# Antibody variants against a DUF1858 domain-containing protein

A loop arginine stands out in this site on the target, a DUF1858 domain-containing protein from Aerococcaceae. The starting antibody Fv meets it with light-chain aspartates, while the heavy chain covers a neighbouring hydrophobic patch.

Target sequence: MNNIIDLDQTVKDICTTYPEVKDILIELGFKPLANPLMFNALAGKTTLRNGARIARIPLQLIIQTLQWNGYEIKGADKND

Starting design: VH: QITLKESGPTLVKPTQTLTLTCTFSGFSLSTVTIEVSWIRQPPGKALEWLASIFWNDIKFYNPSLKSRLTVTKDTSKNQVVLTMTNMDPVDTATYYCARIDNMIFDYWGQGTLVTVSS VL: DIQMTQSPSSLSTSVGDRVTITCRASQDIGDLLAWYQQKPGKAPKLLIYDADSLQSGVASRFSGSGSGTDFTFTISSLQPEDVATYFCQQSYKFPRTFGQGTKLEIK

This is the structural model for those sequences.
Amino acid sequence: MNNIIDLDQTVKDICTTYPEVKDILIELGFKPLANPLMFNALAGKTTLRNGARIARIPLQLIIQTLQWNGYEIKGADKND
Amino acid sequence: QITLKESGPTLVKPTQTLTLTCTFSGFSLSTVTIEVSWIRQPPGKALEWLASIFWNDIKFYNPSLKSRLTVTKDTSKNQVVLTMTNMDPVDTATYYCARIDNMIFDYWGQGTLVTVSS
Amino acid sequence: DIQMTQSPSSLSTSVGDRVTITCRASQDIGDLLAWYQQKPGKAPKLLIYDADSLQSGVASRFSGSGSGTDFTFTISSLQPEDVATYFCQQSYKFPRTFGQGTKLEIK
């Protein structure tokens, strides 16, 4: 309930704050996050919103999955 | 090698519930990134997306029809089932199921025409 | 909902001519736009995905371009077998939406 994820934060910041989210994103198809070198090199350079677009994963699928895991999602209104 | 096929009634009466089954082969709905969707096309009109179901059982519905639609899957049978309640003659259309892989509709079933008439 | 508006609604032209069809999205969809060919009584066939990527097995005379809200589909030299309805579809957000189609005929 108090666990907030902002779609416009970097993937690295989100996954550092909420380590379980890294595994959730890998299961949704964010395969580069499973490689520690790629994680450190790329996750700090992209937001979750932009990363979803690059990876061709529907943003609404990510939002709903994170909500099922108890996260409140911020930024969903900005770029519906 | 990848195929999808729609099956179910071709004639229903107004107010009845339509149940359509999509049976597919050559892929599994347990595969990450795979989505199966239902789309319809009234004769001579544009395609209309109805519902999608993902490998992880997350579902999305067309908001204009949401109260009438249910989509479910049986991964072991390679089936996705669409239920649409309270059928009306305006729902007469060819109904397709299609596979989406990484947001690309790459394989479609042949479609089944469903006529709603008294 | 994202509205997809195609132009023209129909087109009649000659074999060998260049054909151009446009699609406009009511909001920015990036490059998440596909083009389909549909012949009477048949399911749609994917031609172009991600706005400009040619699907495997599709003839090279078909191409797409654009990003954001304005997209173009082109047949460089029309062939007799290209008589069909063509439409665009956005995958950016749910509900997924389709253009109304452009009926292409040979004159």

Every structure and outcome here is predicted, and none rests on a binding measurement. Binder residues carry the prefix H: (heavy chain) or L: (light chain), and target residues have none. Numbering is sequential along each chain. Each mutant is made from and compared with the working design, the best one so far.

## 1. H:Lys59 to Glu and H:Met103 to Tyr

H:Lys59 in CDR-H2 grazes Gln64, while H:Met103 in CDR-H3 rests against Arg56, Ile57 and Pro58. The variant with Glu and Tyr at these positions loses much of its predicted affinity and is dropped. No reliable pose emerges. A rigid ring may fit poorly where flexible methionine lies, but the charge reversal could also be responsible.

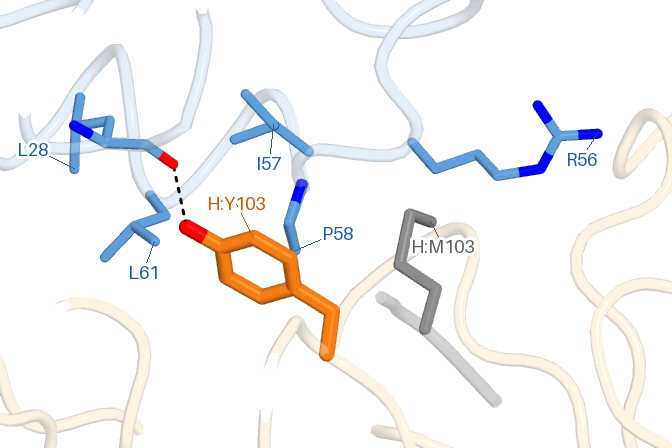
H:Met103 to Tyr beside Arg56, Ile57 and Pro58, with the old side chain gray, the new one orange and target residues blue. These views use one predicted model apiece and draw its polar contacts as dashes; the text follows the consensus of the predictions, so the two can differ.

## 2. H:Asn56 to Trp

H:Asn56 in CDR-H2 lightly touches Leu28, Leu61 and Thr65. In this binder, the change to Trp sharply reduces predicted binding, so Asn stays. The mutant cannot be placed with confidence, perhaps because the gap beside these helical residues is too narrow for an indole.

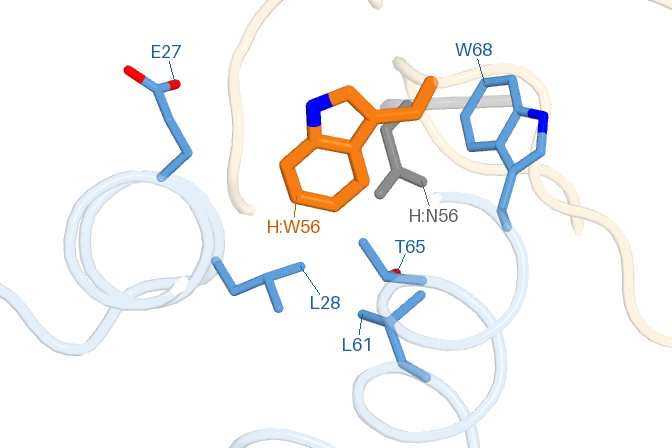
H:Asn56 to Trp near Leu28, Leu61 and Thr65.

## 3. H:Met103 to Pro

H:Met103 lies across Arg56, Ile57 and Pro58. In the Pro variant, predicted recognition of the target is far poorer than in the working design, which keeps Met. The pose is uncertain, but proline probably lacks the reach to cover this surface and may distort CDR-H3.

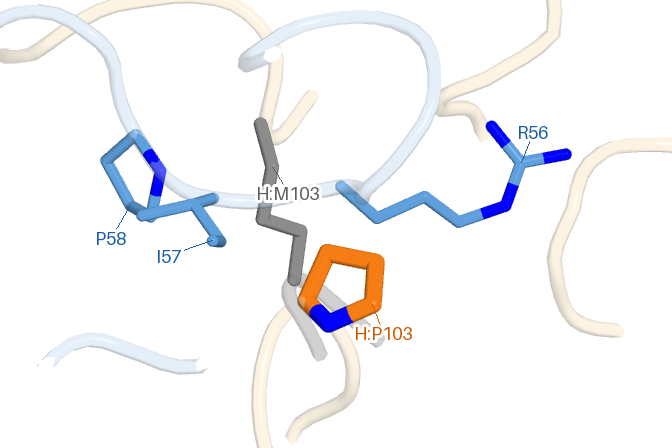
H:Met103 to Pro against Arg56, Ile57 and Pro58.

## 4. H:Val32 to Phe and L:Arg96 to Thr

H:Val32 in CDR-H1 skims Glu27, Leu28 and Gly29, and L:Arg96 in CDR-L3 just reaches Pro58. Here the two changes greatly lower computed binding, and neither is kept. Without a dependable pose, crowding by the ring cannot be told apart from loss of the arginine.

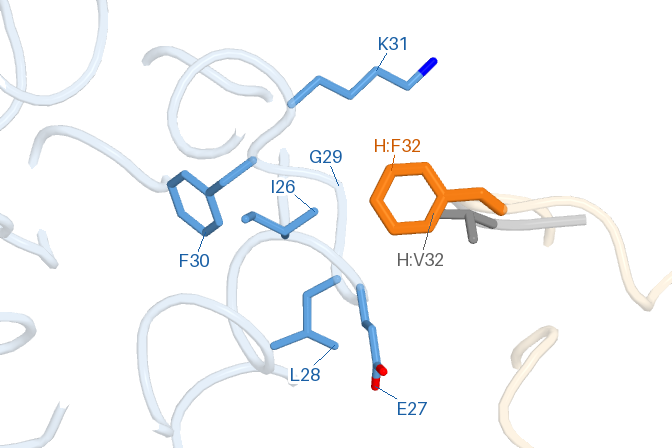
H:Val32 to Phe, laid onto the earlier design's pose, near Glu27, Leu28 and Gly29.

## 5. L:Phe94 to His

L:Phe94 in CDR-L3 sits against Pro58 and Gln60, and its backbone hydrogen-bonds to Gln60. As for His here, the binder is predicted to end up binding far worse, so Phe remains. No trustworthy complex results. The smaller, more polar ring is likely a poor cover for Pro58.

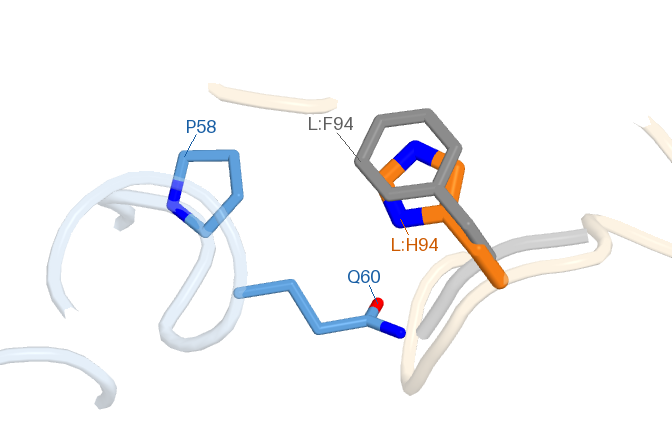
L:Phe94 to His beside Pro58 and Gln60.

## 6. H:Asn102 to Arg

H:Asn102 in CDR-H3 hydrogen-bonds to the backbone of Ala55 and Arg56 and leans on Arg56. If Arg is introduced, binding is expected to improve, and this mutant becomes the working design. H:Arg102 retains only the bond to Ala55. Arginine is a good donor to backbone carbonyls, but the modelled contacts do not explain the gain.

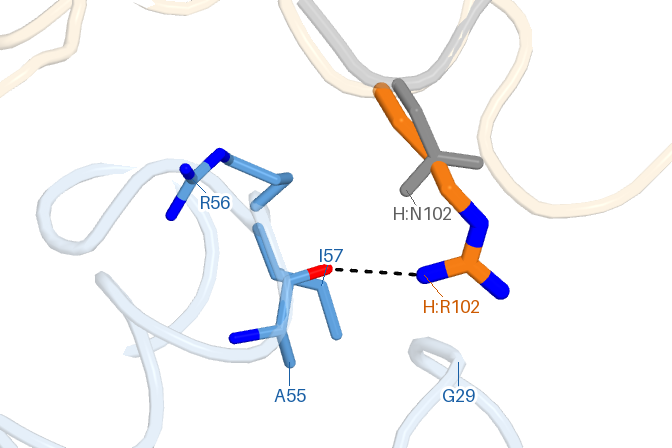
H:Asn102 to Arg among Gly29, Ala55, Arg56 and Ile57.

## 7. H:Ile58 to Leu and H:Arg102 to Asn

H:Ile58 in CDR-H2 nestles against Leu61, Gln64, Thr65 and Trp68, while H:Arg102 bonds to the Ala55 backbone. The Leu and Asn variant loses a great deal of predicted affinity and is set aside. It has no clear pose. Undoing the previous gain probably contributes, and leucine's different branching may fit the helix less well.

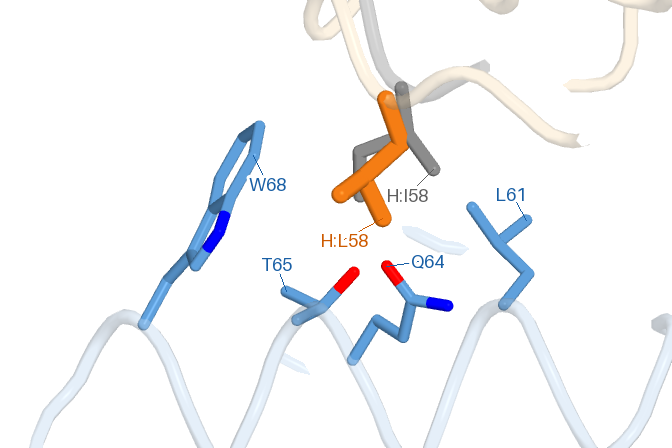
H:Ile58 to Leu facing Leu61, Gln64, Thr65 and Trp68.

## 8. L:Lys93 to His

L:Lys93 in CDR-L3 brushes Gln60, Lys78 and Asn79. In this binder, His does not appreciably alter predicted binding, and Lys is retained. Histidine only grazes Gln60, suggesting that the lysine's light contacts contribute little.

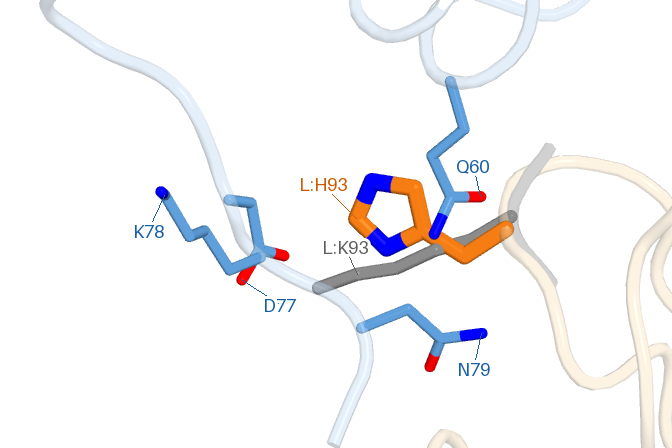
L:Lys93 to His near Gln60, Lys78 and Asn79.

## 9. L:Lys93 to Asp

The same lysine, at the fringe of Gln60, Lys78 and Asn79, now gives way to an acid. In the Asp variant, computed recognition is poorer than in the working design, which stands. A new hydrogen bond to Gln60 does not account for the loss. Repulsion from nearby Asp80 might, which would fit the tolerance for histidine.

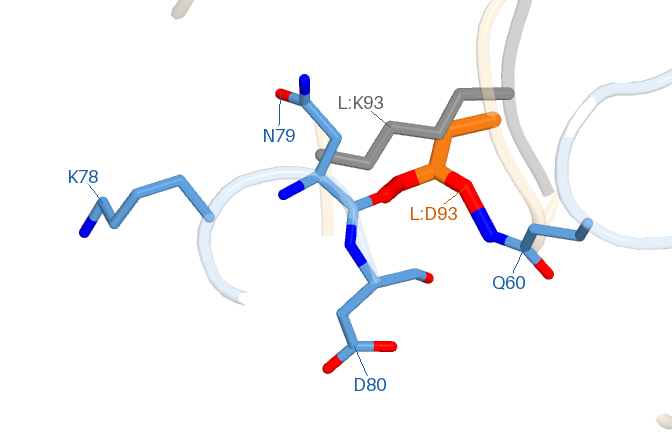
L:Lys93 to Asp with Gln60, Lys78, Asn79 and Asp80.

## 10. H:Val32 to Ile and L:Leu32 to Ile

H:Val32 makes slight contact with Glu27, Leu28 and Gly29, and L:Leu32 in CDR-L1 lies against Arg56. Here the two isoleucines raise predicted binding, and both enter the working design. Each keeps its predecessor's contacts, while H:Arg102 now rests on Arg56 and L:Tyr92 on Arg53. The interface may settle more snugly, though neither change can be credited alone.

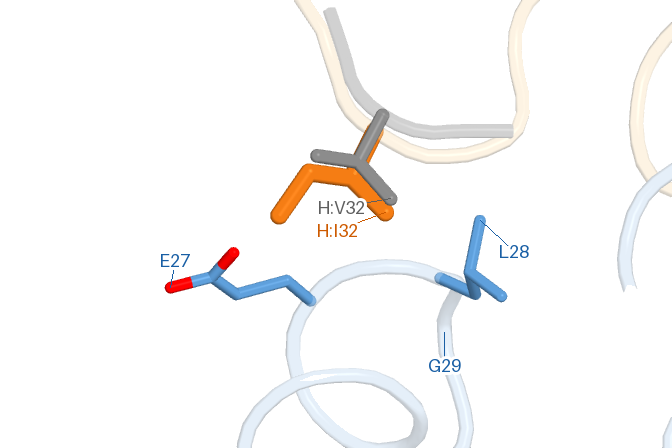
H:Val32 to Ile beside Glu27, Leu28 and Gly29.

## 11. L:Lys93 to His

In the updated working design, L:Lys93 lightly touches Gln60 and Asp80. With His, the binder ends up binding about as well as before in the prediction, and the change is not adopted. Histidine sits more closely against Gln60, apparently to no net benefit.

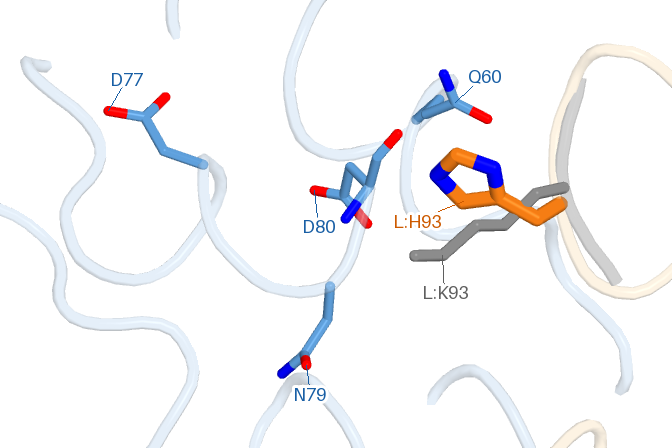
L:Lys93 to His near Gln60, Asn79 and Asp80.

## 12. L:Asp50 to Thr and L:Phe94 to Tyr

L:Asp50 in CDR-L2 forms a salt bridge with Arg56, and L:Phe94 covers Pro58 and Gln60. If Thr and Tyr are introduced, binding is expected to weaken greatly, so both are rejected. L:Thr50 touches Arg56 without pairing its charge, and L:Tyr94 keeps Gln60 but loses Pro58. L:Ile32 also leaves Arg56, and L:Tyr92 no longer rests on Arg53. Either the missing salt bridge or the looser packing could be responsible.

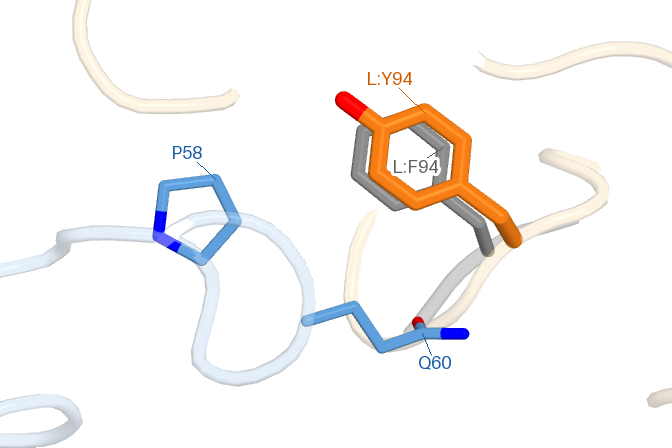
L:Phe94 to Tyr beside Pro58 and Gln60.

## 13. H:Phe60 to Leu and L:Tyr92 to Phe

H:Phe60 in CDR-H2 spans Gln60 and Leu61, while L:Tyr92 in CDR-L3 lies against Arg53 and hydrogen-bonds to it. The Leu and Phe variant loses predicted affinity and is dropped. H:Leu60 misses Leu61, and L:Phe92, lacking the hydroxyl, only skims Arg53, Asn79 and Asp80. The backbone bond from L:Phe94 to Gln60 also disappears. Both changes plausibly contribute.

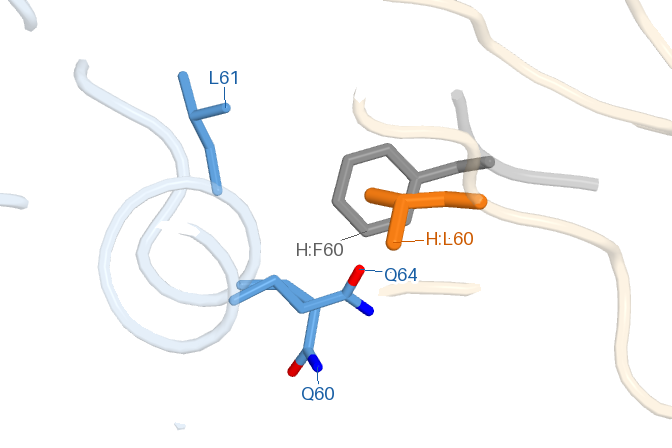
H:Phe60 to Leu facing Gln60, Leu61 and Gln64.

## 14. H:Ile32 to Tyr and L:Phe94 to Val

H:Ile32 brushes Glu27, Leu28 and Gly29, and L:Phe94 presses on Pro58 and Gln60. In this binder, the pair of changes strongly reduces modelled binding and is not kept. H:Tyr32 reaches Gly29 and Lys31, while L:Val94 retains only the backbone bond to Gln60. Uncovering Pro58 is a likely cost, consistent with the other L:Phe94 mutants, though the bulky tyrosine may also matter.

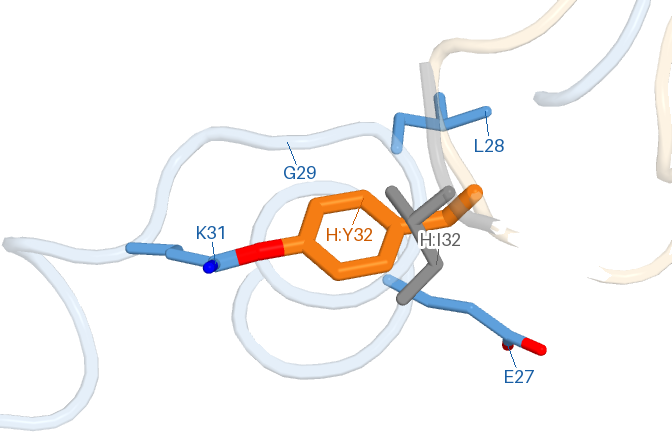
H:Ile32 to Tyr near Glu27, Leu28, Gly29 and Lys31.

## 15. L:Tyr92 to Asp

L:Tyr92 meets Arg53 through packing and a hydrogen bond. In the Asp variant, predicted recognition improves over the working design, which it replaces. L:Asp92 stays against Arg53 and forms a salt bridge, probably a better match for the positive charge than a neutral hydroxyl. Arg53 also gains contact with L:Ile32 and a hydrogen bond to the L:Asp28 backbone, while H:Arg102 bonds to the Gly29 backbone.

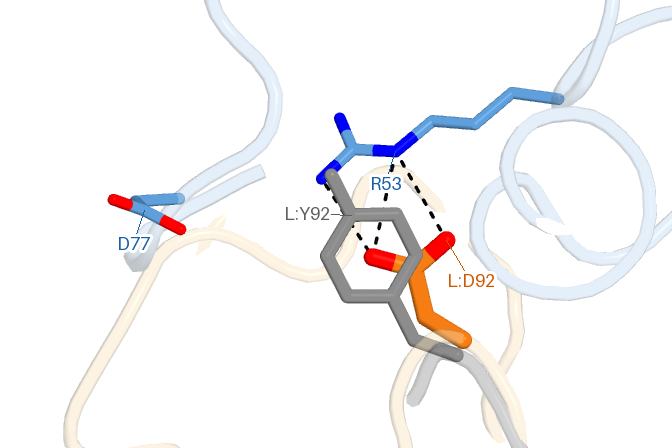
L:Tyr92 to Asp with Arg53 and Asp77.

## 16. L:Asp31 to Gln

L:Asp31 in CDR-L1 forms a salt bridge with Arg56. Here Gln keeps predicted binding roughly steady, and Asp stays. Glutamine hardly reaches Arg56, so this bridge seems dispensable, perhaps because L:Asp50 can still balance the charge.

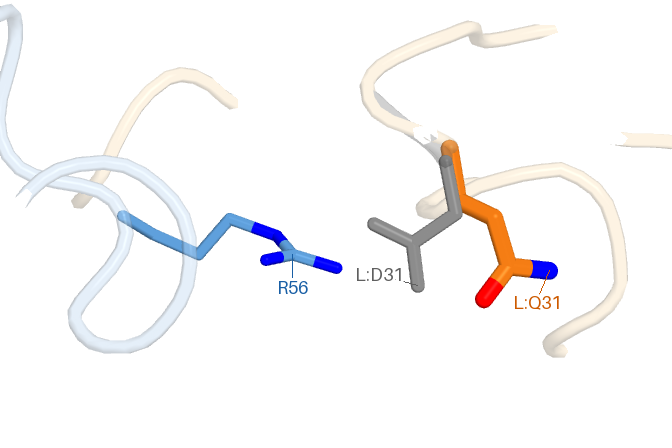
L:Asp31 to Gln beside Arg56.

## 17. H:Ile58 to Leu and H:Phe60 to Tyr

H:Ile58 contacts Leu61, Gln64 and Trp68, and H:Phe60 contacts Gln60 and Leu61. With Leu and Tyr, the binder is predicted to end up binding worse, so neither is carried forward. H:Leu58 loses Trp68, and H:Tyr60 trades Leu61 for packing and a hydrogen bond with Gln64. The polar contact probably fails to repay the lost hydrophobic ones.

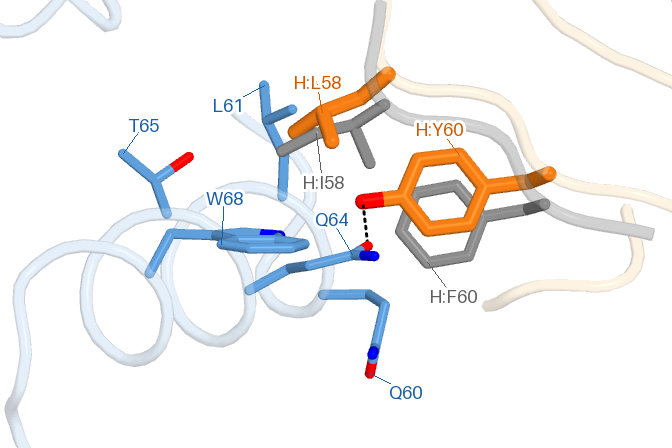
H:Ile58 to Leu and H:Phe60 to Tyr along Gln60, Leu61, Gln64 and Trp68.

## The final design

The best design is mutant 15: VH: QITLKESGPTLVKPTQTLTLTCTFSGFSLSTITIEVSWIRQPPGKALEWLASIFWNDIKFYNPSLKSRLTVTKDTSKNQVVLTMTNMDPVDTATYYCARIDRMIFDYWGQGTLVTVSS VL: DIQMTQSPSSLSTSVGDRVTITCRASQDIGDILAWYQQKPGKAPKLLIYDADSLQSGVASRFSGSGSGTDFTFTISSLQPEDVATYFCQQSDKFPRTFGQGTKLEIK

It carries H:Val32 to Ile, H:Asn102 to Arg, L:Leu32 to Ile and L:Tyr92 to Asp. It is predicted to bind far better than the starting design, and its interface is modelled with moderate confidence.

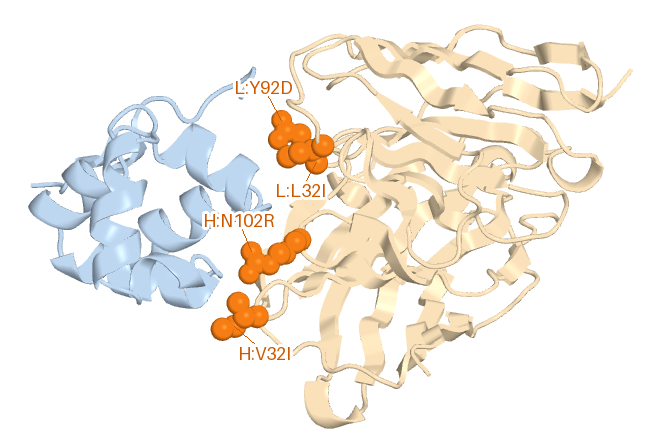
The final complex, with the target pale blue, the binder pale orange and side chains that differ from the start as orange spheres.

## What this target wants from a binder

The predictions favor acids facing the target's arginines: L:Asp92 at Arg53 and probably L:Asp50 at Arg56, with the charge of L:Asp31 optional. They also favor H:Arg102, which ends up bonded to the backbone of Gly29 and Ala55, and the aliphatic pair H:Ile32 and L:Ile32, tested only together.

Around Pro58 and Leu61, they favor closely fitting hydrophobic side chains. Single changes support H:Met103 and L:Phe94, while the case for H:Ile58 and H:Phe60 rests on paired changes. H:Phe54 and H:Trp55 add aromatic packing but are never varied.

The changes to avoid, by these predictions, are Trp at H:56, Pro at H:103, His at L:94 and Asp at L:93. Aromatic rings at H:32, and replacements that give up contact with Pro58, Leu61 or Trp68, are also suspect, although that evidence comes from double mutants.